Designing a minibinder against an archaeal exosome subunit

The target is an exosome subunit from an unclassified member of the Methanosarcinaceae, possibly a single domain of it.

Target sequence: MIHYIHFRVITHATEDLSGVLAALDFFLLPCLSPKDNLSELVETISVEGHFGNPMSVTTAELKRNSSCMKFSKLFQENITEEDRELLRSQMPERLDDDLNFYMRFSKQDAALGRLRLTDSSDAIFVKIKIETYPKCWEKAGLIVEELFG

Starting binder sequence: SSFIEEFIRDIDDDEMLIQAFSVLFELRERLAEEAERGDGSRSSIRDVWRLEELMDVVVELLARRRA

In silico complex, binder last:
Amino acid sequence: MIHYIHFRVITHATEDLSGVLAALDFFLLPCLSPKDNLSELVETISVEGHFGNPMSVTTAELKRNSSCMKFSKLFQENITEEDRELLRSQMPERLDDDLNFYMRFSKQDAALGRLRLTDSSDAIFVKIKIETYPKCWEKAGLIVEELFG
Amino acid sequence: SSFIEEFIRDIDDDEMLIQAFSVLFELRERLAEEAERGDGSRSSIRDVWRLEELMDVVVELLARRRA
């Protein structure tokens, strides 16, 4: 079972925070119920370096089973066949011993309503936490493969 | 968890946490570039994800201290 889904995105000093948050909204808005308050799900902190090179880090979590199911629908409806095949081939490297499954998606494509994997450093980081009883990497892998459809 | 994660969780200074985030970010960037360029070994790829996790630990700690 998917336990929760965690998102992190970095806003660099040269970027507009509202534009980066719009890219994150591509992932979050379809997963919310009418009761959800988006601003309560999202947290932004400043990470300012010694020489004043500011970055902001924005995180969000989807913790309800219904929200995680809506994410699965968003993913299956928007993932390209190329990216789906890539994720299947890379599943063993992306699923760790703590049953976290890792993906990174293009900020620019998300802002345009597209779901595209990226190797770019400038990405939306997604971690899917999986729970199995007992803890089993192989069973978690099957759950991740169901996400791929 | 790793020894590195335990070390980070013992940091109680905001400036040190910010420095840790910057170092982790730069290390992740270098390791990801090496993985793309070179051999794409499974160990290197997992290390990239491990660095992402450590960055999240630092973010969590900074958020708690500023709450």

All structures and binding outcomes here are computational estimates, and none has been measured.

The starting binder is our first template, the design to beat. Its E52, in the third helix, forms salt bridges with target R8 and R104, makes a backbone hydrogen bond with R8 and rests against F125. What does E52->P do?

Result: The design ranks far lower, with no reliable binding pose. Proline removes the charge and tends to disrupt a helix, and either effect could be responsible.

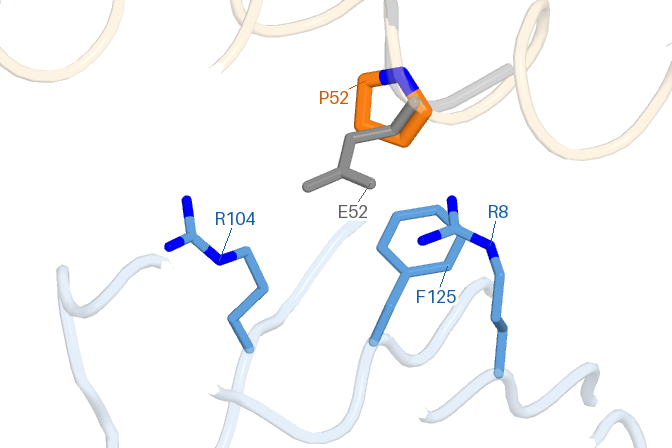
E52->P overlaid on the template's pose beside R8, R104 and F125, with the old side chain gray, the new one orange and target residues blue. These views use one predicted model apiece and draw its polar contacts as dashes; only those that persist from model to model count as bonds in the text.

Along the same helix, binder D56 hydrogen-bonds to target H6 and pairs with R8, while L62 lies against target I45. How does D56->E/L62->Y fare?

Result: The pair is predicted to destabilize the complex severely, leaving its arrangement uncertain. Both side chains grow, so crowding is plausible, though neither can be blamed alone.

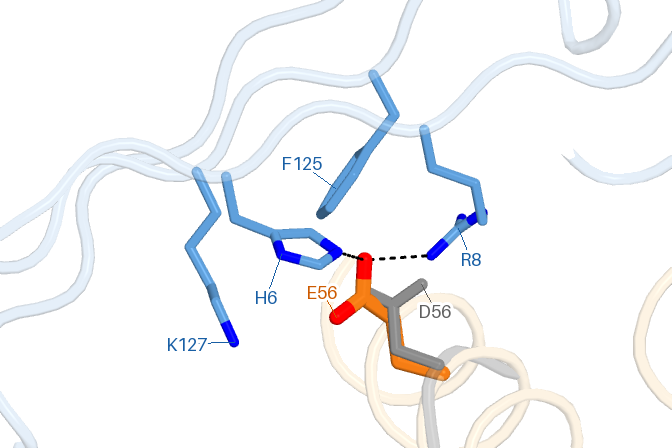
D56->E with target H6, R8, F125 and K127.

In the binder's second helix, Q19 grazes target H50 and E36 sits near the like-charged D119. In the third, E53 bonds to target Y102 and K127, and V59 touches target I45 and V57. What about Q19->A/E36->D/E53->N/V59->W?

Result: This design ranks far lower and finds no convincing pose. Losing the salt bridge to K127 or forcing tryptophan into a valine's space might each explain it.

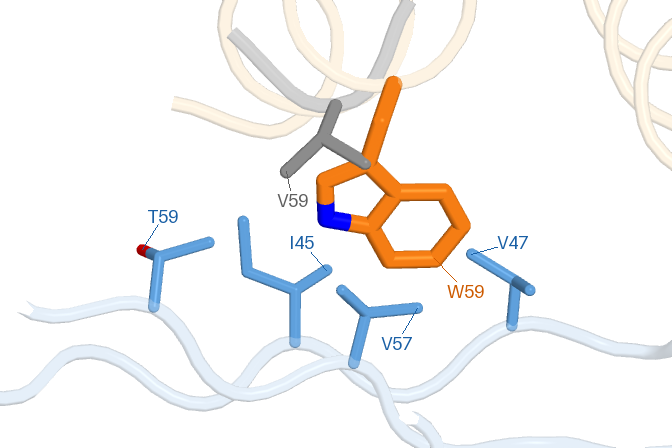
V59->W with target I45, V47, V57 and T59.

Binder A63, late in the third helix, only brushes target E43 and I45. What happens with A63->F?

Result: The substitution is predicted to destabilize the complex. The ring reaches target E43, T44, I45 and T59, and binder D56 gains a salt bridge to K127, but binder R66 loses its hydrogen bond to the target S46 backbone. Bulk may displace the helix end.

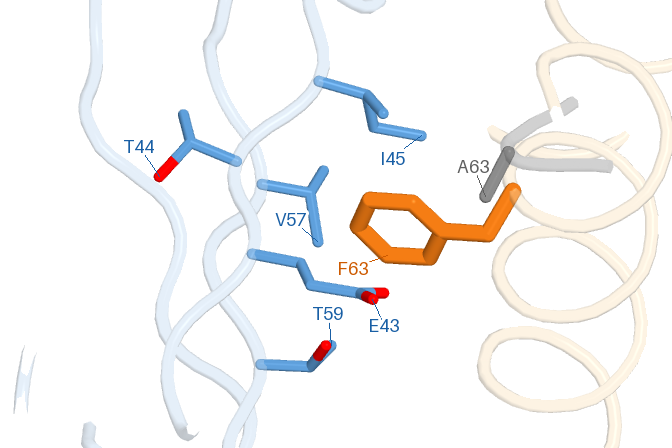
A63->F with target E43, T44, I45, V57 and T59.

Binder R42, in the loop between these helices, forms a salt bridge with target E93. Does R42->P change the ranking?

Result: Hardly, and the template stays. Proline makes only glancing contact with E93, suggesting that the bridge contributes little and that this loop tolerates a rigid residue.

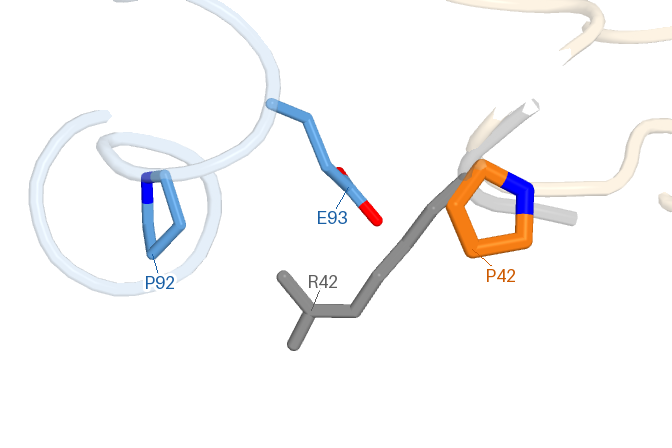
R42->P with target P92 and E93.

Binder E36 faces the acidic target D119, and V59 lies on target I45 and V57. Where does E36->S/V59->D land?

Result: Far lower, without a dependable pose. Placing a charge against nonpolar strand residues is the likelier cause, although the serine is not tested separately.

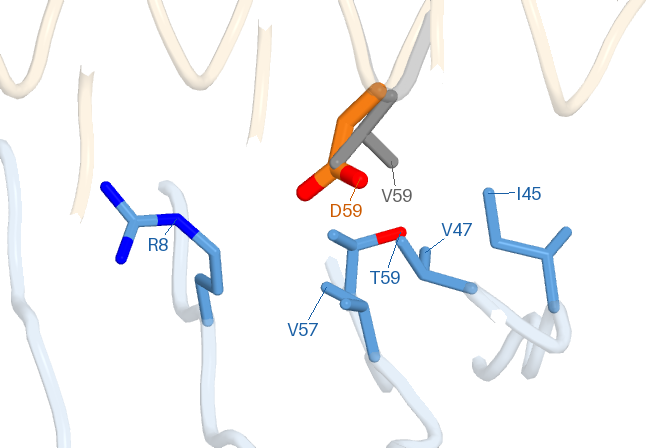
V59->D overlaid on the template's pose, with target R8, I45, V47, V57 and T59.

At the start of the third helix, binder I45 leans on target E93, while A63 skims target E43 and I45. What comes of I45->M/A63->Q?

Result: The design ranks higher and becomes the template. Methionine keeps the E93 contact, and glutamine settles against target E43 and I45 and hydrogen-bonds to T59. A flexible polar side chain may suit this partly polar patch better than phenylalanine, but the credit belongs to the pair.

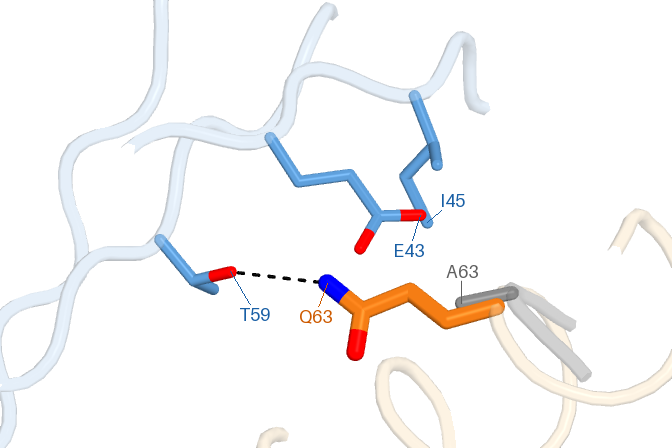
A63->Q with target E43, I45 and T59.

Binder A32, in the second helix, scarcely reaches target D119. What does a hydroxyl do here, in A32->S?

Result: It is predicted to stabilize the complex, and S32 joins the template. Serine hydrogen-bonds to target R104 and nestles against S121, while binder R28 shifts from R104 toward R8 and bonds to the S121 backbone. The small hydroxyl probably gives R104 a partner without crowding it.

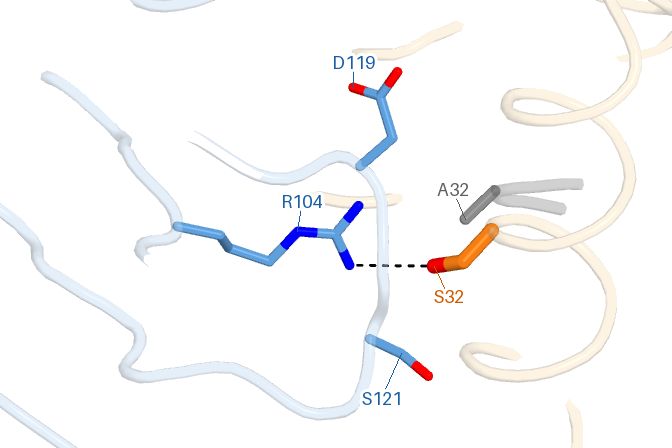
A32->S with target R104, D119 and S121.

Binder I18, in the second helix, touches target E48, and E52 bridges R8 and R104. What if both shrink, in I18->V/E52->D?

Result: The design ranks lower. Valine touches target V47 and E48, and aspartate keeps both salt bridges, yet binder S32 loses its bond to R104, and M45 and W49 lose contacts with target E93. The shorter acid may pull the helix out of position.

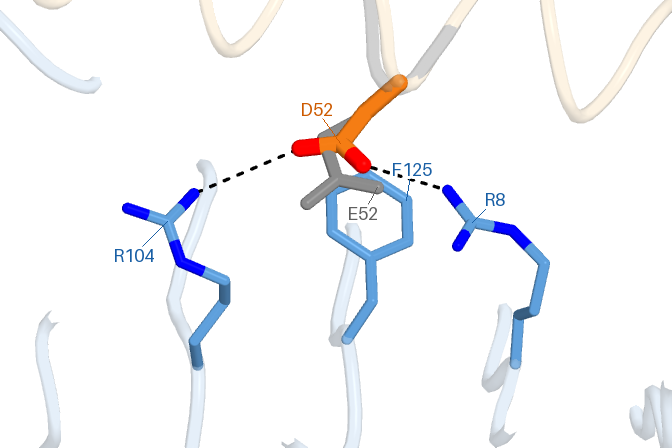
E52->D with target R8, R104 and F125.

Binder E36 now contacts target D119 and the S120 backbone, with E52 still between the target arginines. How does E36->D/E52->Y compare?

Result: Strong destabilization is predicted, and no pose is trustworthy. Tyrosine is bulky and uncharged, a likely mismatch for the arginines, though shortening E36 may contribute.

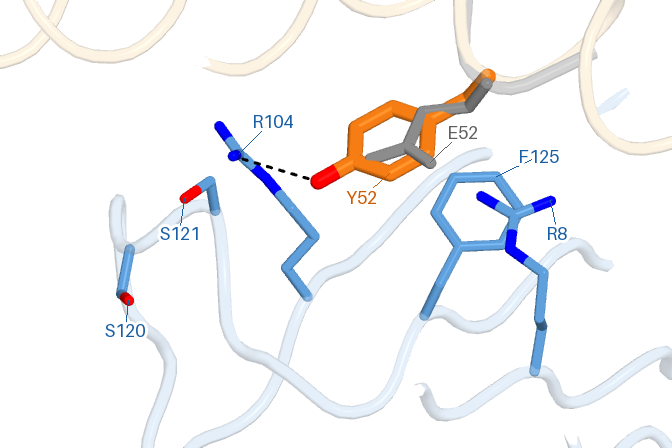
E52->Y with target R8, R104, S120, S121 and F125.

Binder V59 rests on target V57, and Q63 touches target E43 and I45 and bonds to T59. What follows from V59->T/Q63->R?

Result: The ranking is essentially unchanged, so neither is kept. Threonine, shaped like valine, contacts target I45 and V57. Arginine retains glutamine's contacts and adds a salt bridge to E43, perhaps too exposed to water to help much.

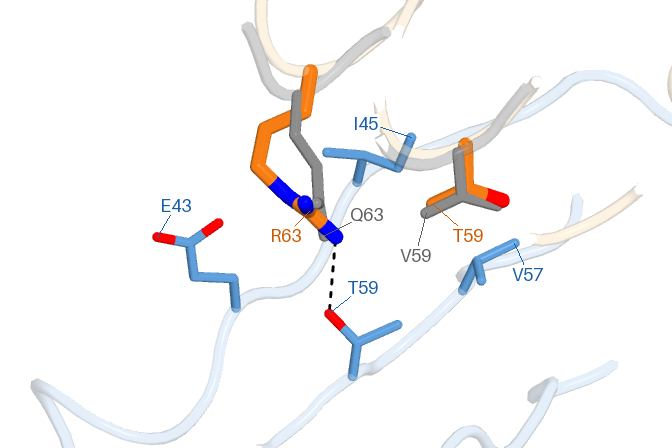
V59->T/Q63->R with target E43, I45, V57 and T59.

Binder L61, in the third helix, has no persistent contact with the target. What does L61->G do?

Result: The design ranks about level with the template, which stays. Glycine makes no lasting contact either, the likely reason, although it could still weaken the binder's own helix.

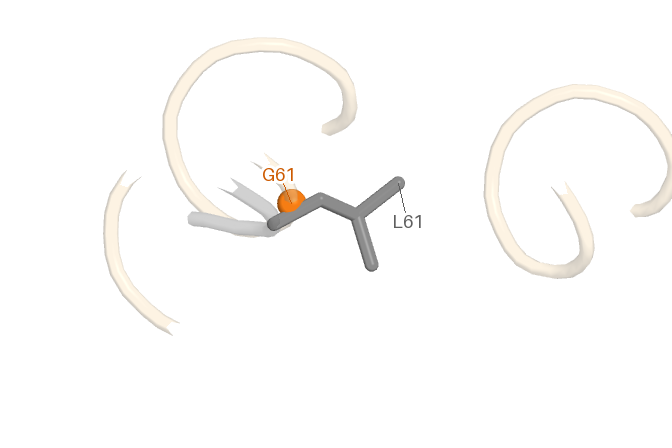
L61->G, with no target residue near enough to draw.

Binder M45 lies against target Q90 and E93, and E52 holds R8 and R104. What is the effect of M45->Q/E52->D?

Result: This pair ranks far lower. Aspartate again keeps its bridges while binder S32 loses R104. Glutamine leaves the target's helical patch, and binder R46 loses its bond to the P92 backbone. Poorer nonpolar packing may compound the shorter acid's effect.

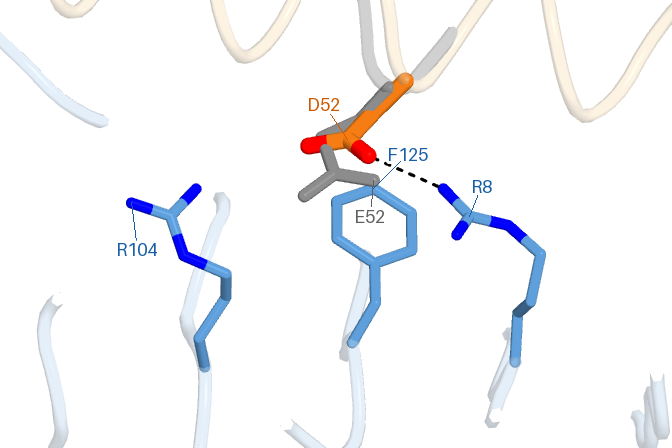
E52->D with target R8, R104 and F125.

In the second helix, binder S22 and A35 lack lasting target contacts, while R28 and E29 hydrogen-bond to target S121, with R28 near the like-charged R8. What about S22->N/R28->L/E29->Q/A35->L?

Result: Together they are predicted to stabilize the complex, and all enter the template. N22 hydrogen-bonds to the backbone of target E48 and H50 and lies against G49. L28 touches S121, Q29 just grazes it, and L35 reaches D119. Backbone bonding, added packing and relief of charge repulsion could each help.

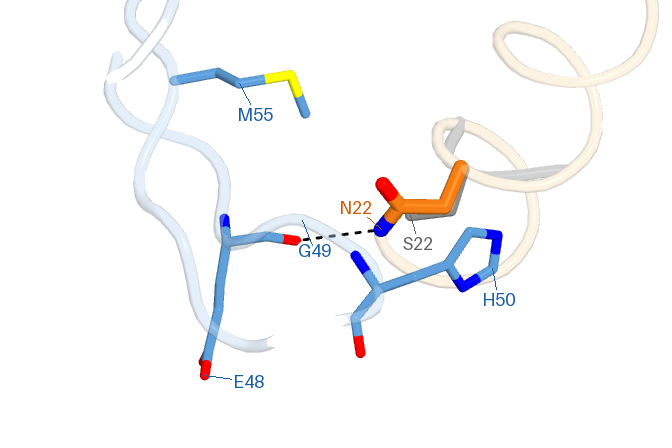
S22->N with target E48, G49, H50 and M55.

Binder V23 brushes target H50, and R66, ending the third helix, bonds to the target S46 backbone. How does V23->Y/R66->S fare?

Result: No appreciable change is predicted, and the template stands. Tyrosine finds no stable partner, and serine only skims target I45. The R66 bond thus seems dispensable, which weakens it as an explanation for the A63->F result.

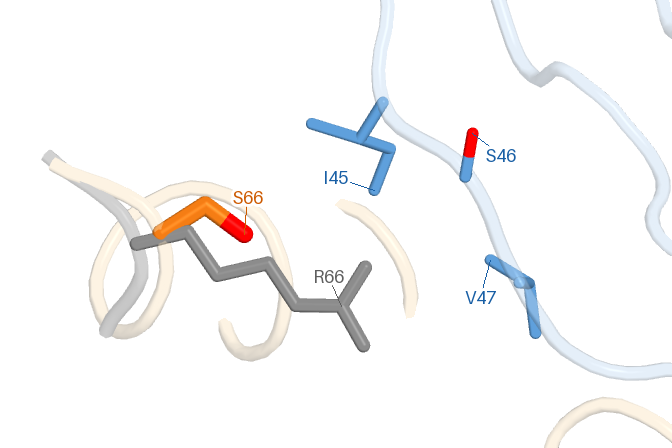
R66->S with target I45, S46 and V47.

Binder L35 touches target D119, M45 lies along Q90, E93 and R94, V48 grazes R104, and Q63 bonds to target T59. What happens with L35->E/M45->H/V48->D/Q63->N?

Result: The design falls far down the ranking. E35 brings negative charge beside D119, H45 retains little contact, D48 still only grazes R104, and N63 bonds to E43 instead. Binder S32 also loses R104 and S121. Repulsion and lost packing are plausible causes that cannot be separated.

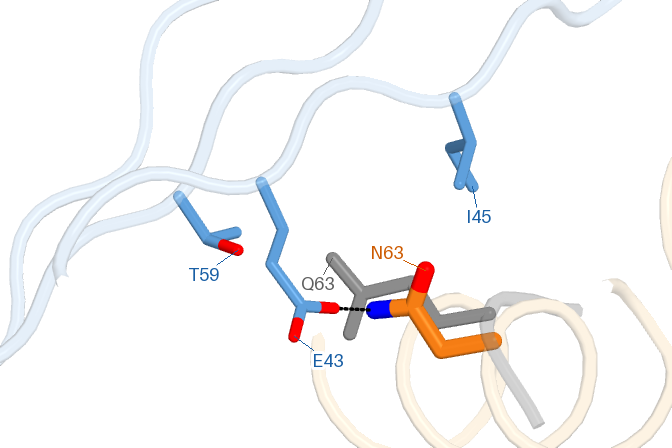
Q63->N with target E43, I45 and T59.

Binder E36 touches target D119 and S120. Binder R46 bonds to the target P92 backbone, D56 to H6 and R8, and Q63 to T59. Where does E36->P/R46->L/D56->L/Q63->L rank?

Result: Far below the template. P36 loses contact, and the leucines offer only packing: L46 against target D96, L56 against R8 and F125, and L63 against E43 and I45. Stripping polar groups of their partners probably hurts, as may proline in a helix.

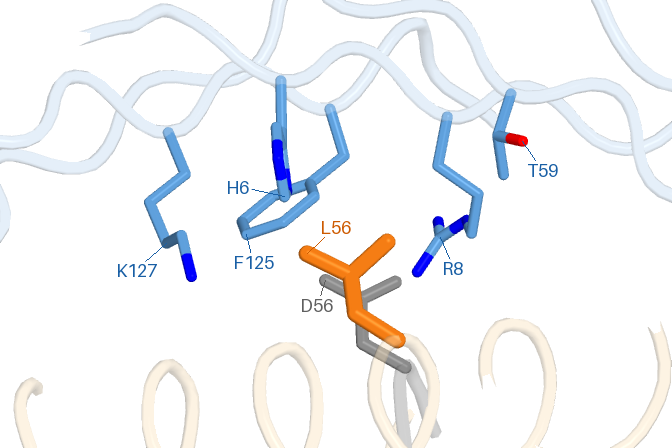
D56->L with target H6, R8, T59, F125 and K127.

The best design carries S22->N/R28->L/E29->Q/A32->S/A35->L/I45->M/A63->Q. It ranks far higher than the start, and its interface is predicted with confidence.

Final binder sequence: SSFIEEFIRDIDDDEMLIQAFNVLFELLQRLSEELERGDGSRSSMRDVWRLEELMDVVVELLQRRRA

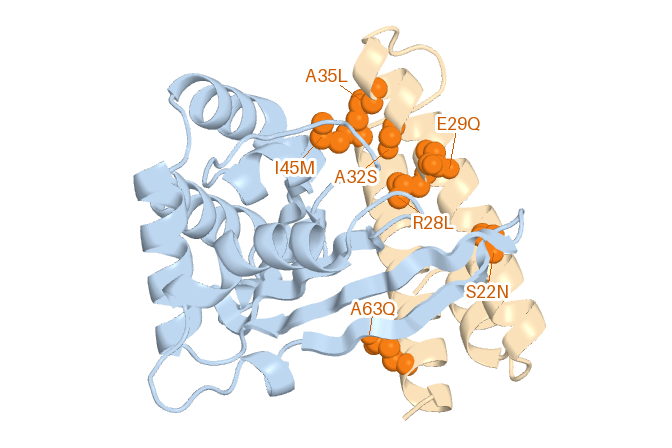
The final complex, with the target pale blue, the binder pale orange and side chains that differ from the start as orange spheres.

What does this target want? The predictions favor acids facing its basic strand residues: binder E52 against R8 and R104, E53 against Y102 and K127, and D56 against H6 and R8. Every design altering one ranks lower, though only position 52 is changed alone.

Around these, the models favor nonpolar packing: binder F21 on target V47, M55 and V57, F25 on I10, H12 and M55, and W49 among R94, Y102, M103, R104 and F125, all present throughout and never varied. Binder position 59 appears to suit a compact, uncharged residue, and 45 a nonpolar one such as methionine. Serine at 32 has the clearest individual support, while asparagine at 22, leucines at 28 and 35, and glutamine at 63 are favored as parts of combinations. Binder positions 23, 42, 61 and 66 seem tolerant.

The predictions argue against proline in the contacting helices, shortening or neutralizing the central acids, bulk or charge at binder position 59, phenylalanine at 63, and added negative charge beside target D119.